A flexible stretch of protein chain poses a double chemical problem: its backbone needs hydrogen-bond partners, while its nonpolar side chains need shelter from water. The site on this target, an L,D-TPase catalytic domain-containing protein from Cyanophyceae, combined such a loop with a short helix and the face of a sheet. None of these binders was made or assayed; all structures and binding effects are predictions.

Target sequence: MAINYSLKTSWMVVCFGSAILWFSAVQPRLKPLSVIPKVKPKPKMAQVLPATDSLKMAIAGMSSRIVVDLSEARVYSYWGKQRIATYPVAVGQPGWETPTGTFKVLHKQLNPVWKQPITGEIIPAGPDNPLGDRWIGFWVDERHHIGFHGTDDEKLVGKAISHGCLRMRNKDIRALYNQVSLGTPVIVRP

Starting minibinder, 63 residues: QELELIEFYKQNDDFRLFALRQGDLIYVVLQDKNTDDIYYIVTDDDDDVDDYFDILLEFWESQ

In silico complex, binder last:
């Protein structure tokens, strides 16, 4: 049974590896002295060069954009023409759909503070904060802010359960945060 | 011949590492996101690209 093999392997590596390695104060560090090192070819000369203005301009024409597919519950990150990352995301539930359309990143915040919208309670940044540790906003009206954020409950990622925001695993929102700037297009499609 | 992204290796808040092809040449690129300085190594051999990403990471860390 594949499950039994995987469970045994995982638990044995975590539980046993550390204890066994601890028993010796001095481990032999001797290498086989009879082995003559192979002569390695010299590596090619690698010269790190500053870019010319034409190369800088060509690279400046490459841009980020984010595509959210609500029916797939996925976020796609693009650089130039190429999809460079894909992340699962929790989306708005029926009756509270995440807005569709073309938007742009309006706001980014590291370690956001959360204000509970009903009680007004302020939750500081930290592990109990329902926004997790990053916020990327792309839609706002007088009463609502919609964006990507982390979560204190990663089991819900990939489900249609929010009131419009896009919830991501914390490692994924950190990666996405590094990939976008203010003004980065965010396309949300059904 | 246009520059074509052939590999996007790594990025964070401070830098991007990626490879572009133009014809027979490959530009392995480090972009400093804070200064917009761009550095590269050029090669004609696809097999060098991973080694050159490592060299550019070492270059970045030595600054």
């Amino acid at each position: 049974m594949a499950i039994n093999y995987s469970l045994k392997t995982s638990w044995m590596v975590v539980c046993f590896g550390s204890a066994i390695l601890w028993f010796s104060a001095v481990q032999p560090r001797l290498k086989p002295l009879s082995v003559i090192p192979k002569v390695k070819p010299k590596p090619k000369m690698a010269q790190v060069l500053p870019a010319t203005d034409s190369l800088k301009m060509a690279i400046a024409g490459m841009s980020s954009r984010i595509v959210v597919d609500l029916s797939e519950a996925r976020v796609y990150s693009y650089w130039g023409k190429q999809r460079i990352a894909t992340y699962p995301v929790a989306v708005g539930q029926p009756g509270w759909e995440t807005p569709t359309g073309t938007f742009k990143v309006l706001h980014k915040q590291l370690n956001p503070v959360w204000k509970q919208p009903i009680t007004g309670e302020i939750i500081p940044a930290g592990p109990d904060n329902p926004l997790g540790d990053r916020w990327i906003g792309f839609w706002v009206d007088e009463r609502h802010h919609i964006g990507f954020h982390g979560t204190d409950d990663e089991k819900l990622v990939g489900k249609a359960i929010s009131h419009g925001c896009l919830r991501m695993r914390n490692k994924d929102i950190r990666a996405l945060y590094n990939q976008v700037s203010l003004g980065t297009p965010v396309i949300v499609r059904p | 011949q246009e520059l074509e992204l052939i590999e996007f290796y790594k990025q964070n808040d401070d830098f991007r590492l990626f490879a572009l092809r133009q014809g027979d040449l490959i530009y392995v690129v480090l972009q400093d996101k804070n200064t917009d300085d761009i550095y590269y190594i050029v090669t004609d051999d696809d097999d060098d690209v991973d080694d050159y990403f490592d060299i550019l990471l070492e270059f970045w860390e030595s600054q």

In the starting model, binder I38 and Y40, on strand 4, paired backbone to backbone with target A51 and L49. Strands 1 to 3 covered target I59, M62, W79 and I84, and the binder's helix lay against target V48. Each mutant was built from, and compared with, the template, meaning the best design so far. Residues belong to the binder unless marked as the target's.

## Mutant 1: Q11M/N12T/D13E

Q11M/N12T/D13E came out ahead in the prediction and became the template. On strand 1, Q11 had rested against target Q179, and methionine reached target N178 too. Loop positions 12 and 13 remained peripheral. The binder also shifted, bringing D50 into a salt bridge with target R29. No single substitution could be credited.

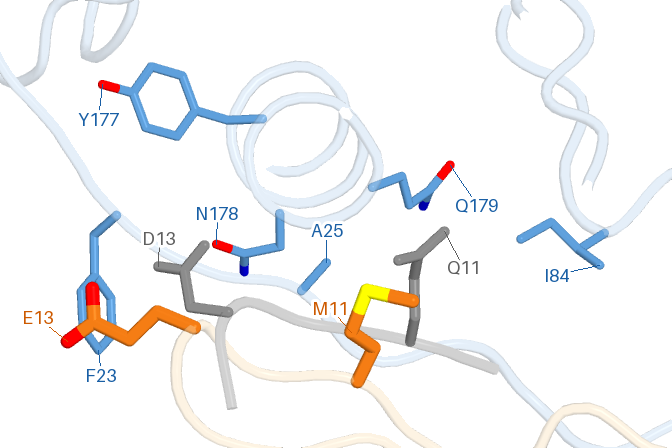
Q11M and D13E near target I84, N178 and Q179, with old side chains gray, new ones orange and target residues blue. Throughout, dashed lines are the polar contacts of just the one model drawn; only those that persist from model to model count as bonds in the text.

## Mutant 2: E7D/Y39W

E7D/Y39W finished about level in the prediction, so the template stayed. On strand 4, tryptophan extended position 39's contact from target V48 to L49 and P50. On strand 1, the shorter aspartate lost E7's salt bridge with target R29. The effects may have cancelled, or both may have been small.

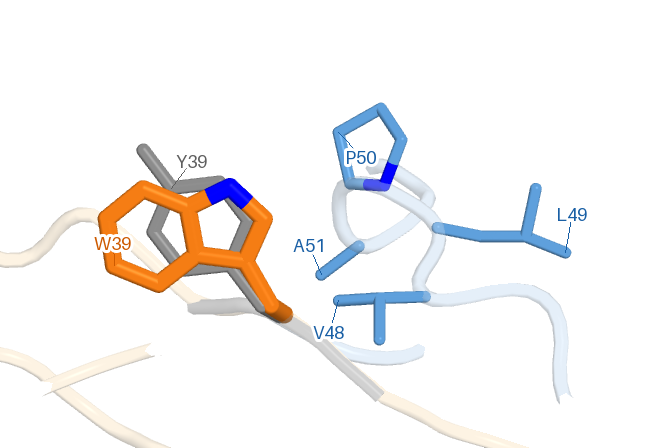
Y39W beside target V48, L49 and P50.

## Mutant 3: I38Q/D50W

I38Q/D50W was expected to be a far weaker binder and was dropped. Glutamine preserved strand 4's backbone bond to target A51 but lost isoleucine's packing against target A51 and I59. In the helix, W50 found no lasting partner to replace target R29, and the binder moved. A polar amide plausibly suited the nonpolar patch poorly, although I38Q was not tried alone.

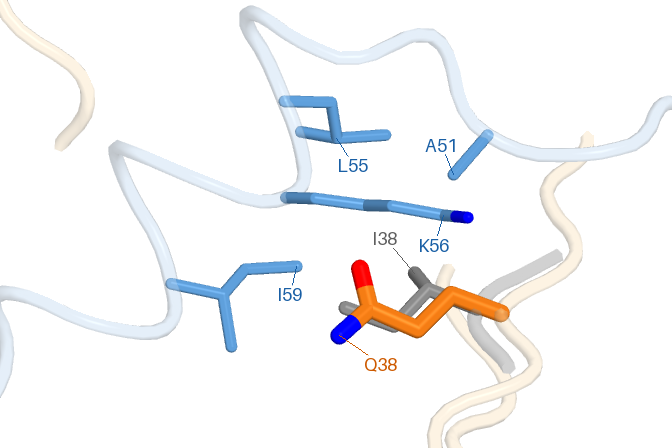
I38Q among target A51, L55, K56 and I59.

## Mutant 4: L3W/L5V/I55W

The prediction put L3W/L5V/I55W behind the template. Both tryptophans firmed up glancing contacts, loop residue W3 with target L55 and A58, and helix residue W55 with target V48, adding P43. On strand 1, V5 retained leucine's partners. The binder shifted and shed contacts elsewhere, perhaps the price of accommodating two large rings.

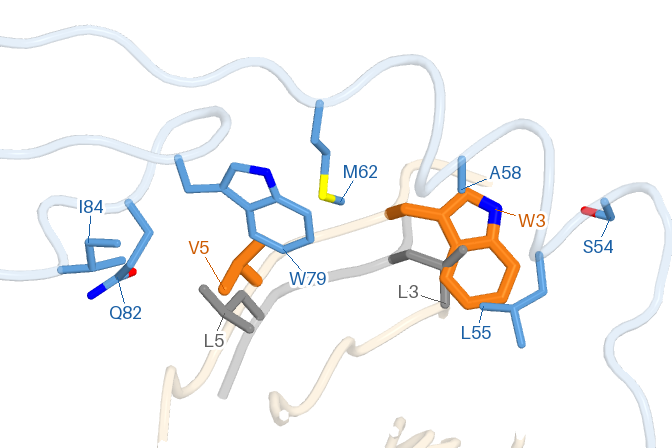
L5V and L3W near target L55, A58, M62 and W79.

## Mutant 5: E7R/R16Y

E7R/R16Y came out behind in the prediction and was set aside. On strand 2, tyrosine kept arginine's contact with target W79 and added hydrogen bonds to the backbone of target N178 and Q179. However, the binder moved, both salt bridges to target R29 disappeared, and M11 left target N178. New hydrogen bonds need not help, since they replace bonds to water.

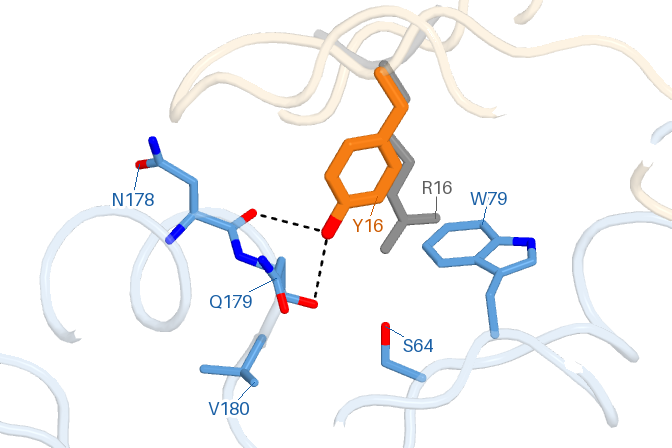
R16Y beside target W79, N178 and Q179.

## Mutant 6: L20I/Y40H/L56F

A much weaker binder was expected from L20I/Y40H/L56F, and the template stood. On strand 2, isoleucine lost leucine's close fit against target I59 and M62. H40 kept the strand pairing and added a hydrogen bond to target L49, but no longer covered target P50. F56 still met target V48. Poorer packing at position 20, 40 or both was a likely cause.

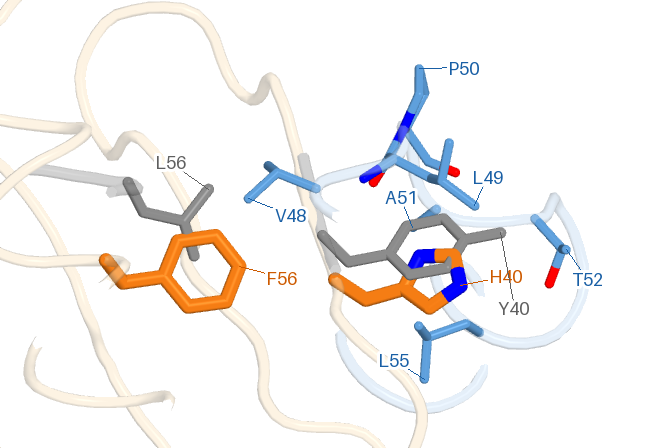
Y40H and L56F near target V48, L49, P50 and L55.

## Mutant 7: Y39I/Y40A

Y39I/Y40A fell far behind in the prediction and was discarded. It could not be placed reliably on the target, leaving its contacts unknown. In the template, Y39 had covered target V48, and Y40 target L49, P50, A51 and L55. Alanine's methyl group could hardly fill that space, though Y39I may also have contributed.

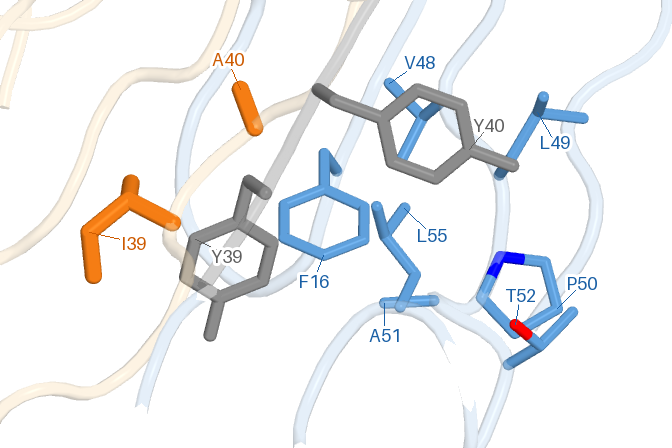
Y40A and Y39I with target V48, L49, P50, A51 and L55.

## Mutant 8: F8E/T12N

F8E/T12N was expected to bind far more weakly and was not kept. On strand 1, F8 had lain against target W79 and I84, whereas glutamate only grazed I84. L5 also lost target Q82. Position 12 stayed marginal, so placing a charge at a hydrophobic patch seemed the likelier cause.

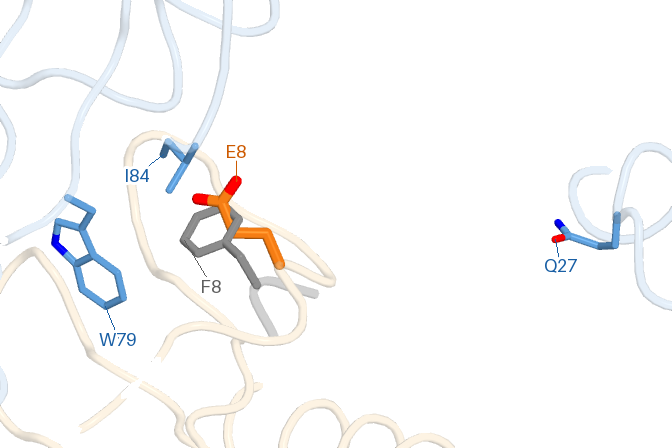
F8E near target W79 and I84.

## Mutant 9: E7R/Y52I

E7R/Y52I, expected to be a stronger binder, became the new template. Helix position 52 exchanged target A46 for P43, I55 gained target P43 and K44, and D44 formed a salt bridge with target K40. Both bridges to target R29 were lost, so they appeared dispensable. The smaller residue at 52 may have let the helix settle against the target loop, but its effect was not separated from that of E7R.

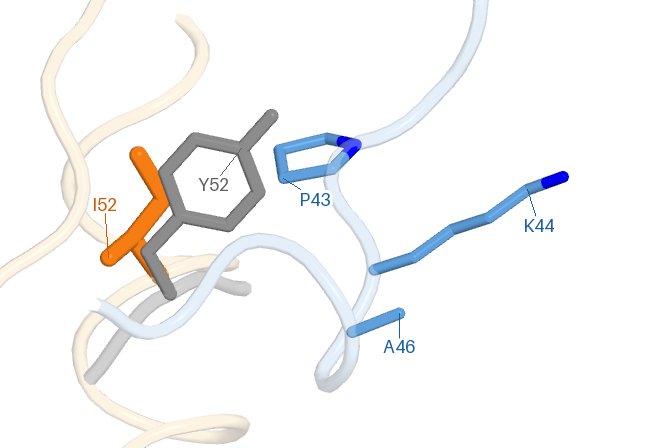
Y52I beside target P43, K44 and A46.

## Mutant 10: L3F/F8V

The prediction placed L3F/F8V ahead, and both substitutions were carried forward. F3 sat against target L55 and A58, which leucine had only brushed. V8 retained target W79 and I84, while M11 traded target N178 for W79 and L20 lost target I59. Read alongside F8E, this suggested that position 8 needed nonpolar character but no ring.

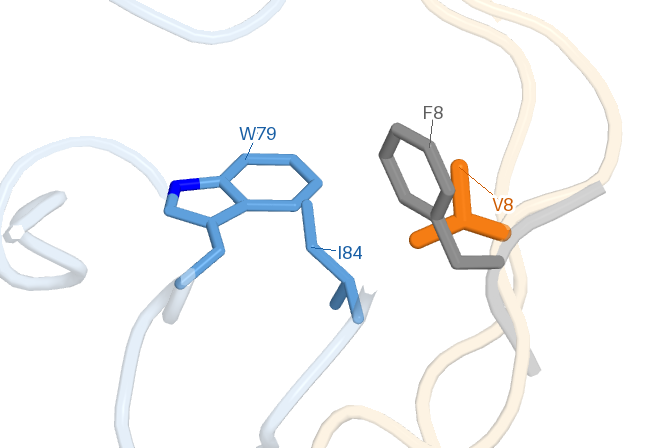
F8V beside target W79 and I84.

## Mutant 11: L5H/I52T

L5H/I52T was expected to be a weaker binder, leaving the template unchanged. Histidine kept leucine's neighbours and hydrogen-bonded to the backbone of target W79. Threonine scarcely reached target P43, and D44's salt bridge with target K40 broke. Each substitution made a packing position more polar, and either could have been responsible.

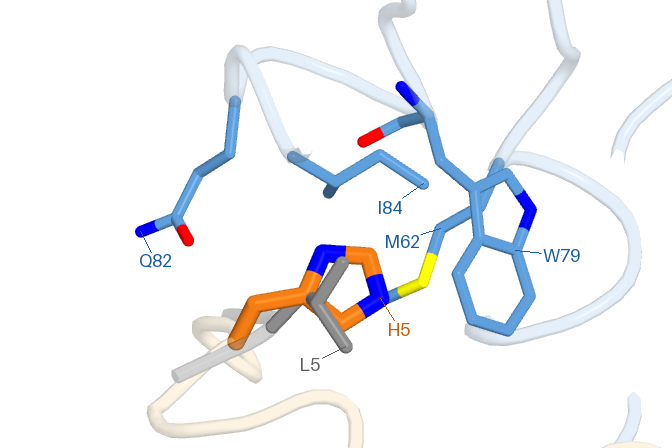
L5H among target M62, W79 and Q82.

## Mutant 12: F3Y/D46P

F3Y/D46P made little difference to the prediction and was not adopted. Tyrosine kept the ring against target L55 and A58 and added a hydrogen bond to target S54, with no evident net benefit. Position 46, in the helix, had no persistent target contact as either residue.

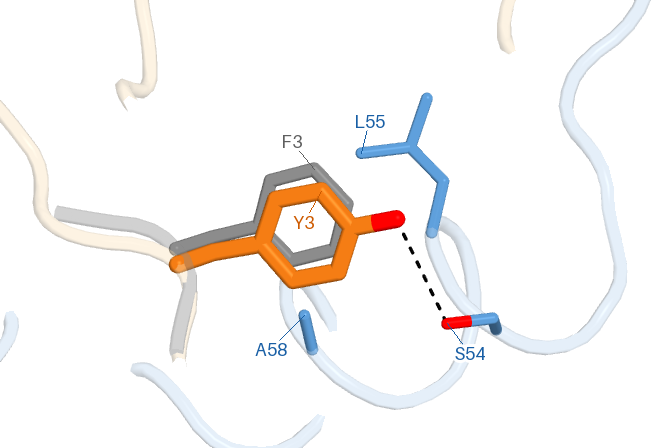
F3Y beside target S54, L55 and A58.

## Mutant 13: L5I/E13K

L5I/E13K ended behind the template in the prediction. Isoleucine met the same target residues as leucine, M62, W79 and Q82, while K13 stayed at the fringe and L20 regained target I59. These contacts did not explain the decline.

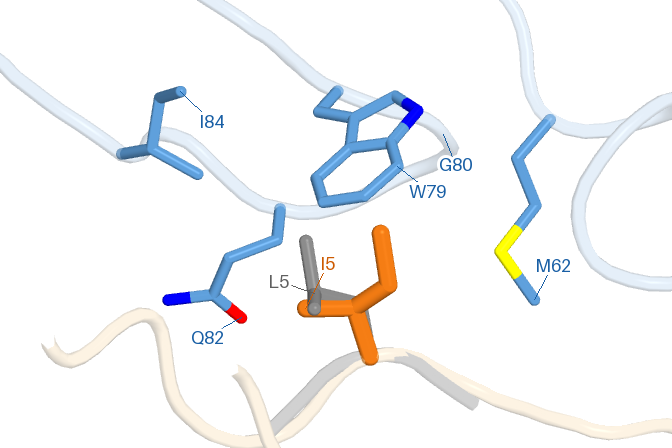
L5I among target M62, W79 and Q82.

## Mutant 14: F3W/Q31R/L56V

With F3W/Q31R/L56V, expected binding was far weaker, and the template was retained. W3 added target S54, and strand 3 position 31 still only skimmed target I59. In the helix, the shorter V56 lost target V48. The binder shifted, gaining a hydrogen bond from R16 to target Q179 but breaking the links from K33 to target N178 and D44 to target K40. Any of the three substitutions could have contributed.

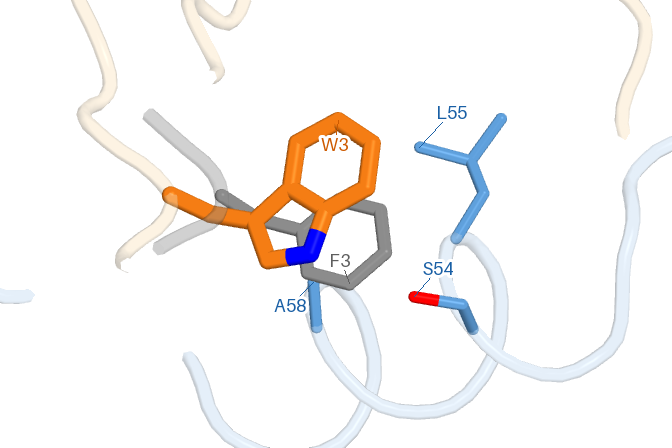
F3W beside target S54, L55 and A58.

## Mutant 15: F18L/Y40F

F18L/Y40F came out far behind in the prediction and was dropped. No dependable bound arrangement emerged. In the template, F18 on strand 2 had spanned target I59 and W79, while Y40 lay along the target loop. Losing either F18's ring or Y40's hydroxyl might have mattered, conservative as both substitutions looked.

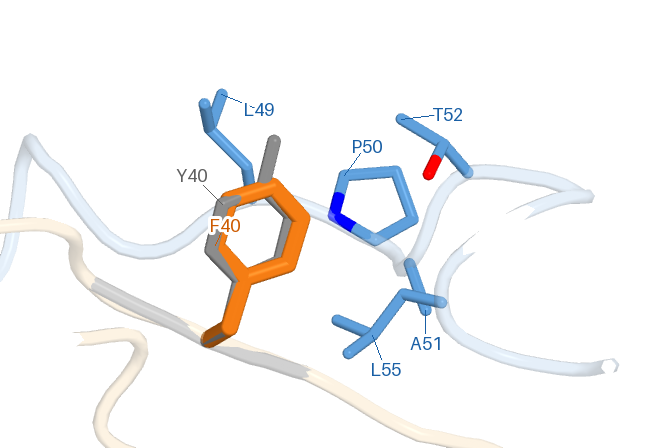
Y40F, overlaid on the template's pose, near target L49, P50, A51 and L55.

## The final design and its site

The best design was mutant 10, carrying L3F/E7R/F8V/Q11M/N12T/D13E/Y52I. It came out far ahead of the start in the prediction, with a confidently modelled interface.

Final sequence: QEFELIRVYKMTEDFRLFALRQGDLIYVVLQDKNTDDIYYIVTDDDDDVDDIFDILLEFWESQ

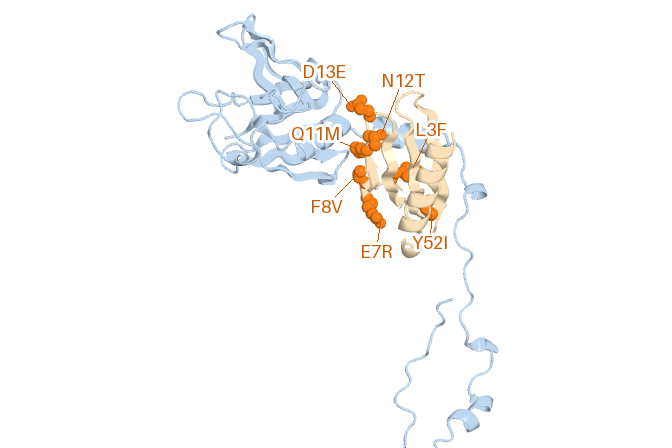
The final complex, with the target pale blue, the binder pale orange and side chains that differ from the start as orange spheres.

The predictions favored a strand paired with target L49 and A51, bearing a nonpolar isoleucine at 38 and tyrosine at 40. Beside it they favored a hydrophobic face: phenylalanine or tyrosine at 3 against target L55 and A58, and L5, V8, M11, F18 and L20 across target I59, M62, W79 and I84. In the helix, nonpolar I52, I55, L56 and F59 covered the target loop from P43 to V48, while acidic D44 and D48 paired with target K40.

Because substitutions came in groups, the things to avoid remained inferences: polar residues at 8, 38 or 52, tryptophan at 3, a shorter side chain at 56, and replacement of L5, F18, L20 or Y40. Overall, the predictions favored well-fitted nonpolar packing around the paired strand over extra bulk or additional hydrogen bonds.